# Reading a nanobody interface on a DUF503 protein

Let us begin with the surface our nanobody covers: a stretch of beta sheet, where charged and hydrophobic side chains mingle, and the helix beside it. It belongs to a DUF503 domain-containing protein from Bacillales.

Here is the target: MIVYVEVEYQIPDAHSLKEKRAVLQRMITRTKQKFNVSIAEIDHQNVWQRTRLALAVVSSSKPSAEREINNALHFLQSNPAWEQLEVWRDYF

And here is the starting nanobody: EVQLVESGGGLVQAGGSLRLFCAASGFTVSDYDMAWLRQAPGKRREWVALIKKGGRLHYADSVKDRFTISRDNAKNTVSLQMNSLKPEDTAIYFCARHSITEPTLWGQGTQVTVSS

Structure prediction before any mutation:
Amino acid sequence: MIVYVEVEYQIPDAHSLKEKRAVLQRMITRTKQKFNVSIAEIDHQNVWQRTRLALAVVSSSKPSAEREINNALHFLQSNPAWEQLEVWRDYF
Amino acid sequence: EVQLVESGGGLVQAGGSLRLFCAASGFTVSDYDMAWLRQAPGKRREWVALIKKGGRLHYADSVKDRFTISRDNAKNTVSLQMNSLKPEDTAIYFCARHSITEPTLWGQGTQVTVSS
């Protein structure tokens, strides 16, 4: 089974695409190091103050997949540089 | 049992106004981020307005200054005031409850049709 999440963030203090991408890449890299999740930017790639990320976990255990993706999402939320806008969760 | 029920949709001429309502049962709307989304035929669903549990509001650029999301905690409802409607606002509108840890809950939707 797959747990799939899309989450959109606003980055109000990003004043260039370079500043946005530095915040984004650091968080993606740290998420990949800490958690067993697939993560990528899927929208707003050229917008300074916006990003949309997709996360996915594949597992034979629904509780295990949920725990892993929830821990990754809580870590992303801990980033003070961005504010969560919309979140979408689905299962396959 | 948790549930969201949307209402207030209909046919309206361009430039007109419409107010959508979302009645929640089984949970308290002020404990969650609540949103309005829409989906037009052949298009991906998109969020248009959201109210964070702390009260902060956000709008998609396409509806900013035309739509207003609000929450009535006493009635446990969320509303969307839509002004200056355009034909491109034609869609099924859904109320959604967002959670970082729970599946997104949404209703059956209410149709909004804007004629030119």

Numbering runs sequentially along each chain, with no antibody scheme. Every structure and binding outcome we discuss is computed, not measured.

At the start, the binder's framework lies against target Trp88, its CDR2 loop meets Glu83 and Leu85, and its CDR3 loop spans sheet and helix. Each trial edits the best design so far, which we call the baseline.

## Trial 1: H98I

Introduce H98I and what you get is a steep decline in predicted binding. The binder's His98, in CDR3, rests against target Glu86 and Val87 and hydrogen-bonds to the Val87 backbone. An isoleucine side chain cannot make that bond, which may be the trouble, but the variant cannot be placed reliably enough to check.

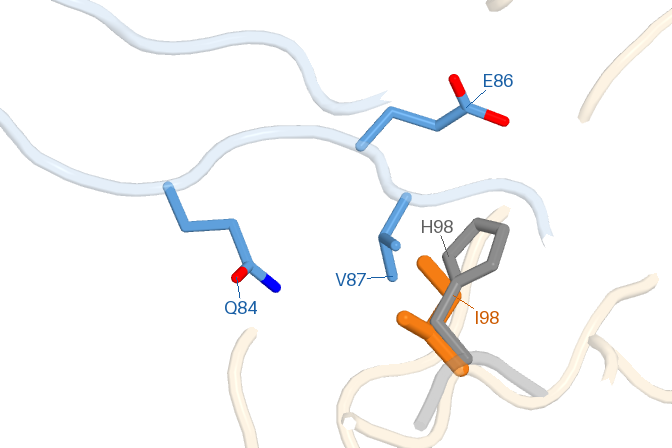
H98I laid onto the earlier pose, with the old side chain gray, the new one orange, and target Gln84, Glu86 and Val87 blue. These views use one predicted model apiece and draw its polar contacts as dashes; a bond that most other predictions lack is treated as absent in the text.

## Trial 2: P103I

As far as binding the target goes, P103I is predicted to be highly beneficial. In CDR3, Pro103 touches target Tyr91, whereas Ile103 meets Trp88. Elsewhere, binder Arg45 and Asp61 gain salt bridges to target Glu86 and Arg50, respectively, while some packing is lost. Removing proline's backbone constraint may let the whole interface settle differently. We carry this edit forward.

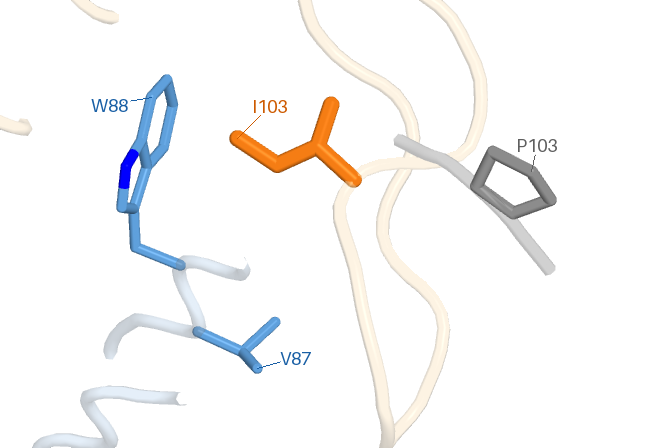
P103I beside target Val87 and Trp88, with the old binder laid onto the new pose.

## Trial 3: L50V+I100V

The L50V+I100V mutant is expected to bind the target more avidly than the baseline. Both side chains shrink yet keep their partners. Val50, in CDR2, still touches target Leu85. Val100, in CDR3, still nestles against Leu73, His74 and Gln77 of the target helix, its backbone hydrogen-bonded to Gln84.

Binder Thr101 now reaches target His74 too, and binder Arg45 loses both a repulsive neighbour, target Arg52, and its bridge to Glu86. Smaller hydrophobic groups may seat more comfortably, though we cannot credit either edit alone. Both join the baseline.

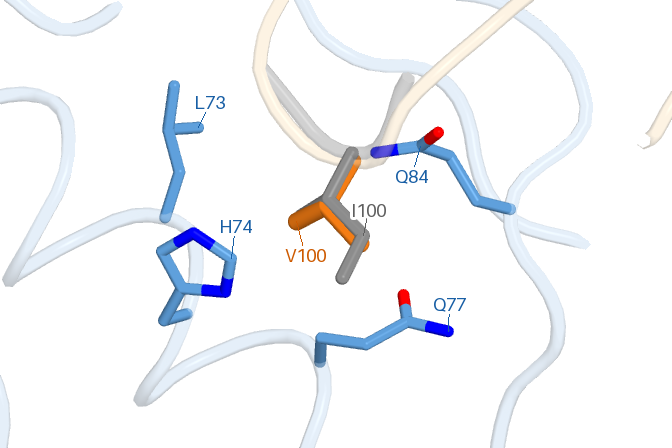
I100V with target Leu73, His74, Gln77 and Gln84.

## Trial 4: V100Q

When V100Q is introduced into the baseline, modelled binding to the target is weakened. Glutamine keeps contact with target His74 and Gln77 and adds a hydrogen bond to His74, but gives up Leu73 and the backbone bond to Gln84. The new polar contact seems a poor trade for valine's compact hydrophobic fit, so Val100 stays.

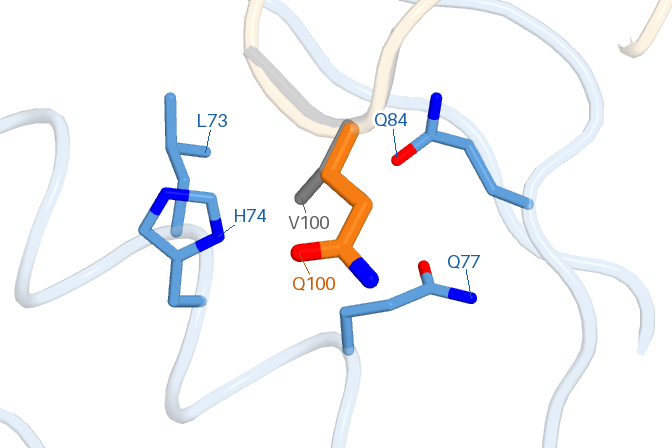
V100Q with target Leu73, His74, Gln77 and Gln84.

## Trial 5: Y59D

Introduce Y59D and what you get is no real shift in predicted binding. Tyr59, in CDR2, only grazes target Arg50, and Asp59 hydrogen-bonds to that residue through its backbone. You might expect a salt bridge, but none appears. The position looks peripheral, and we keep tyrosine.

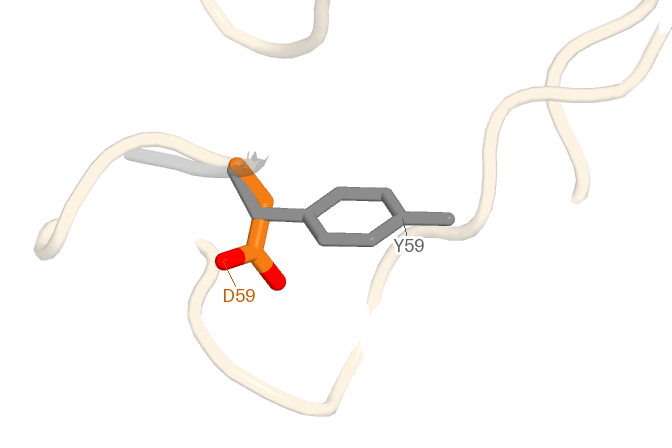
Y59D, with no target residue near enough to be drawn.

## Trial 6: K52R+S99D

As far as binding the target goes, K52R+S99D is computed to be severely detrimental. Lys52, in CDR2, lies along target Glu83 and hydrogen-bonds to the Gln84 backbone. Arginine keeps the bond but loses the packing. In CDR3, residue 99 hardly meets target Gln84 and Val87 as either serine or aspartate. These contacts do not explain so large a drop, and neither edit is kept.

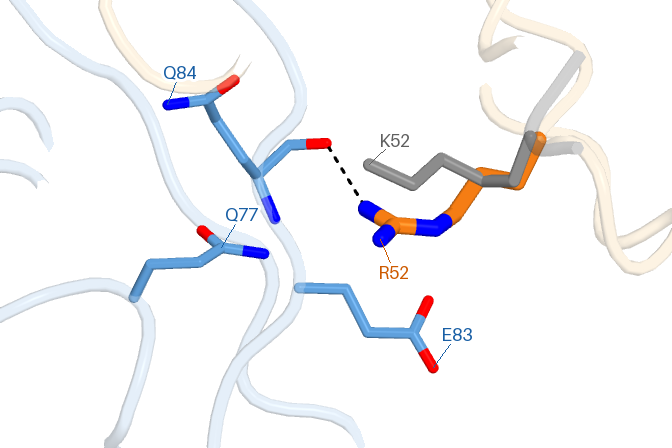
K52R with target Gln77, Glu83 and Gln84.

## Trial 7: T101R

The T101R mutant is predicted to bind the target far less avidly than the baseline. Thr101, in CDR3, sits against Asn70, Leu73 and His74 of the target helix, with a backbone hydrogen bond to Arg89. The variant has no trustworthy placement, so we can only suspect that a long, charged arginine is too much for this snug site. Threonine remains.

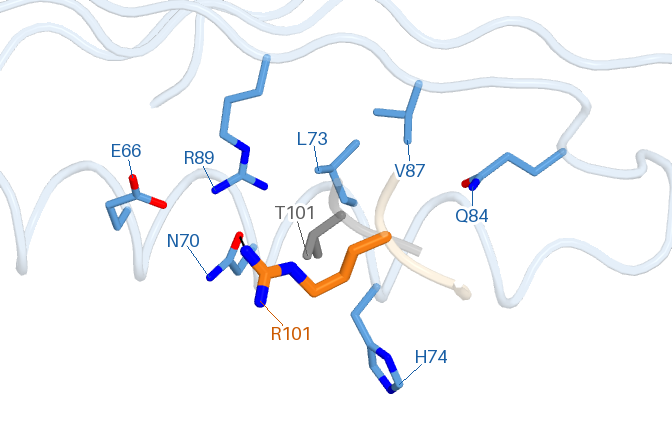
T101R amid target residues including Asn70, Leu73, His74 and Arg89.

## Trial 8: I103R

When I103R is introduced into the baseline, predicted binding is weakened. In this baseline, Ile103 merely brushes target Val87. Arginine reaches Tyr91 and forms a salt bridge with Asp90, but the binder shifts. Its His98 gains hydrogen bonds, while its Val50 and Lys52 lose their packing against target Leu85 and Glu83. The new contacts apparently fail to repay those losses, and we retain isoleucine.

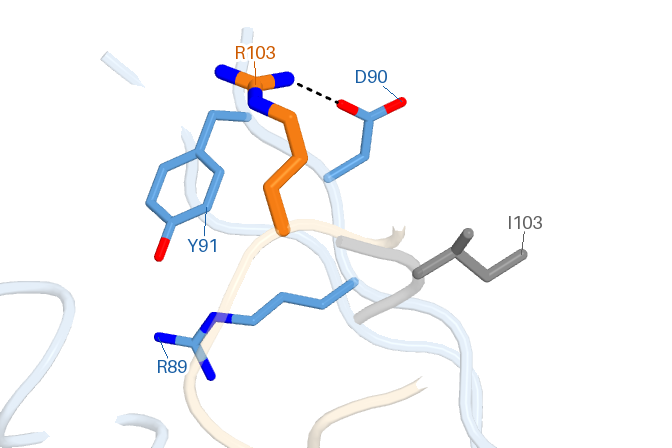
I103R near target Arg89, Asp90 and Tyr91, with the old binder laid onto the new pose.

## Trial 9: K52R

Introduce K52R alone and what you get is a decline in computed binding. Arginine keeps the bond to the target's Gln84 backbone and trades packing against Glu83 for a salt bridge. Contacts around target Trp88 reshuffle, and those with Leu85 and Gln10 thin out. Equal charge seems insufficient, perhaps because arginine's broad tip fits differently, so Lys52 stays. The drop is milder than in trial 6, suggesting that S99D adds harm in that pairing.

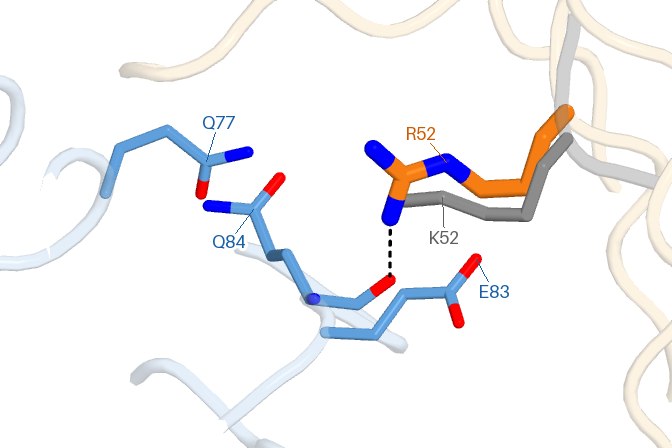
K52R beside target Gln77, Glu83 and Gln84.

## Trial 10: K52V+R56N

For binding the target, K52V+R56N is predicted to be strongly detrimental. In the baseline's CDR2, both Lys52 and Arg56 lean on target Glu83, with Arg56 forming a salt bridge. Val52 scarcely reaches Glu83 or Gln84, and Asn56 offers Glu83 only a hydrogen bond. Binder Val100 also loses its backbone bond to Gln84. Removing two long, positive side chains beside an acid plausibly explains the cost, though we cannot apportion it. The baseline stands.

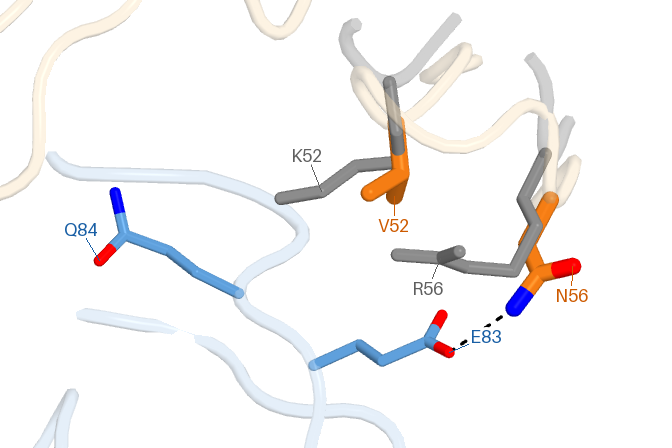
K52V+R56N with target Glu83 and Gln84.

## Trial 11: T101S

The T101S mutant is expected to bind less avidly than the baseline. Serine preserves the contact with target Asn70 and the backbone bond to Arg89, but lets go of Leu73 and His74. Notice that the only difference is a methyl group, which probably supplies that packing against the helix. We keep threonine.

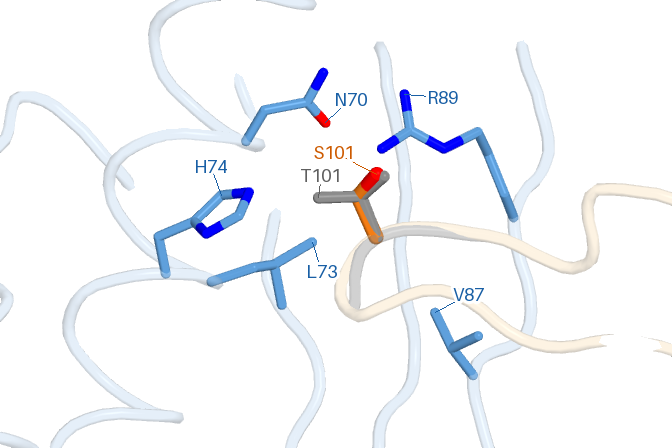
T101S with target Asn70, Leu73, His74, Val87 and Arg89.

## Trial 12: K52N+S99Y

When K52N+S99Y is introduced into the baseline, modelled binding is reduced. Asn52 loses lysine's bond to the target's Gln84 backbone and only skims Glu83. Tyr99 reaches target His74, which serine does not. That added aromatic contact may be too little to offset the losses in CDR2, but the pair does not tell us what tyrosine would do alone. Neither edit goes forward.

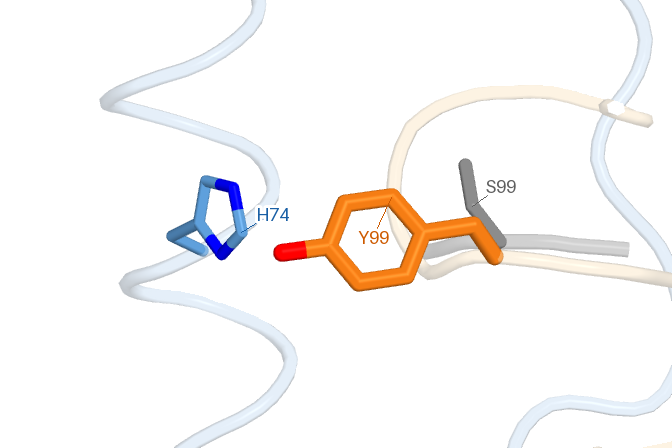
S99Y beside target His74.

## Trial 13: V100Y

Introduce V100Y and you get a fall in predicted binding. Tyrosine keeps valine's contacts with target Leu73, His74, Gln77 and Gln84, and adds a hydrogen bond to His74. Its binder neighbour Thr101, however, loses touch with His74. The ring may crowd the loop, but the contacts alone offer no clear explanation. Valine holds its place.

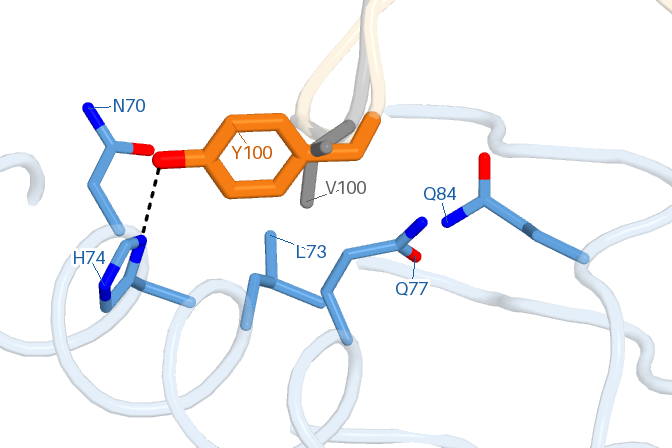
V100Y with target Asn70, Leu73, His74, Gln77 and Gln84.

## Trial 14: K52F+V100Q

As far as binding goes, K52F+V100Q is computed to be very damaging. The edits replace both the lysine against target Glu83 and the valine against the helix, and no dependable complex emerges to show new contacts. V100Q alone costs less, so phenylalanine, with neither charge nor a side-chain hydrogen-bond donor, probably adds to the loss. We leave both behind.

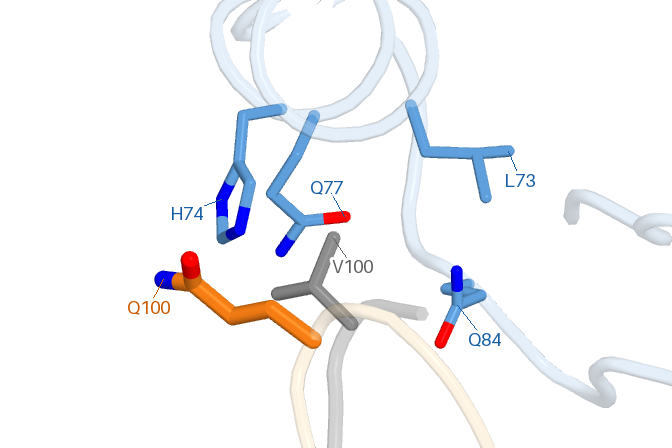
V100Q laid onto the earlier pose, with target Leu73, His74, Gln77 and Gln84.

## Trial 15: V100N

The V100N mutant is predicted to bind much less avidly than the baseline. Of valine's target partners, asparagine retains only Gln77, and the backbone bond to Gln84 passes to binder Ser99. Asparagine is close to valine in size, which suggests that this helical patch needs hydrophobic character as well as compactness. The baseline is unchanged.

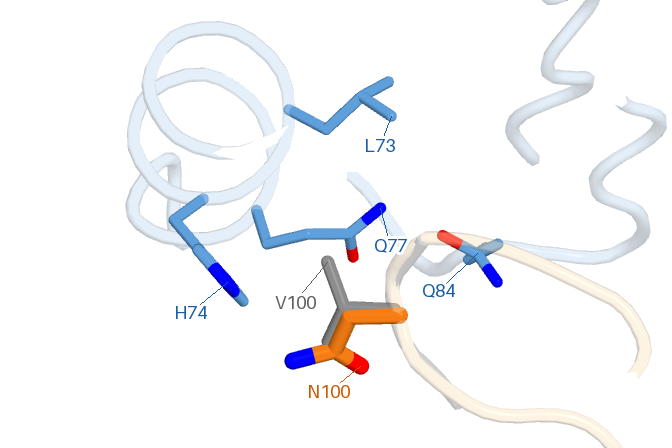
V100N with target Leu73, His74, Gln77 and Gln84.

## Trial 16: E102G

When E102G is introduced into the baseline, computed binding is left essentially unchanged. Glu102, in CDR3, has only glancing contact with target Val87 and Arg89, and glycine just skirts Val87. Binder Trp47 gains a backbone bond to target Glu86, while binder Thr101 loses target His74. The glutamate appears to contribute little, but the edit is not adopted.

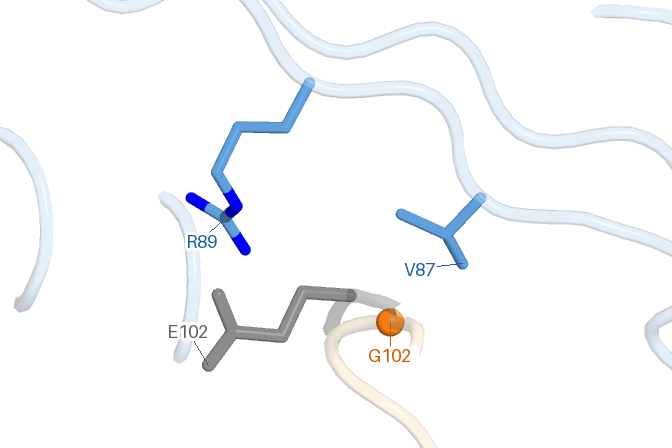
E102G near target Val87 and Arg89.

## Trial 17: K52S

Introduce K52S and what you get is a decline in expected binding. Where lysine reaches target Glu83 and the Gln84 backbone, serine makes no lasting contact. It is probably too short to span the gap, and we keep lysine.

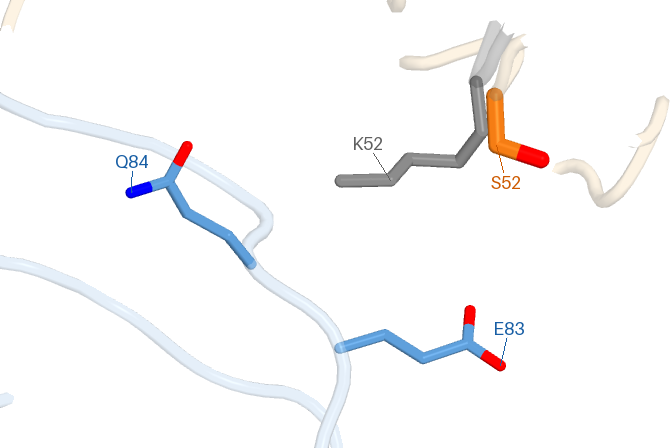
K52S with target Glu83 and Gln84.

## What this target wants

Our best design is the one from trial 3, carrying L50V+I100V+P103I. It is predicted to bind far better than the start, with a confidently modelled interface.

Here is its sequence: EVQLVESGGGLVQAGGSLRLFCAASGFTVSDYDMAWLRQAPGKRREWVAVIKKGGRLHYADSVKDRFTISRDNAKNTVSLQMNSLKPEDTAIYFCARHSVTEITLWGQGTQVTVSS

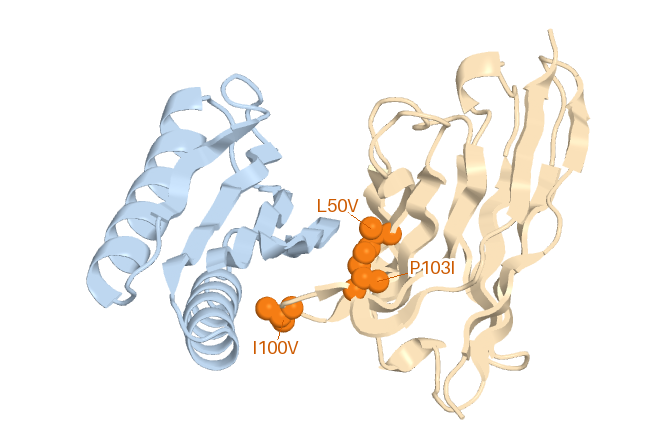
The final complex, with the target pale blue, the binder pale orange and the side chains changed by L50V+I100V+P103I as orange spheres.

So what do the predictions favor? Against the target helix, they favor compact, beta-branched side chains: the binder's Val100 and Thr101, whose backbones also bond to target Gln84 and Arg89. Around target Glu83, they favor the long, positive Lys52 and Arg56, although Arg56 is changed only as part of a pair.

Across the sheet, binder Trp47, Val50 and His58 cover target Leu85, and binder His98, which isoleucine replaces poorly, meets Glu86. Framework Arg44 and Arg45 lie against target Trp88, with Arg44 also bridging to Glu6, though neither is tested by an edit. At binder position 103, isoleucine is preferred to proline or arginine, while positions 59 and 102 tolerate the one change tried at each.

The predictions argue against amides or a bulky ring at binder position 100, against serine or arginine at 101, and against replacing Lys52, even with arginine. And when an edit offers you a new hydrogen bond or salt bridge here, look at what packing it gives up in return.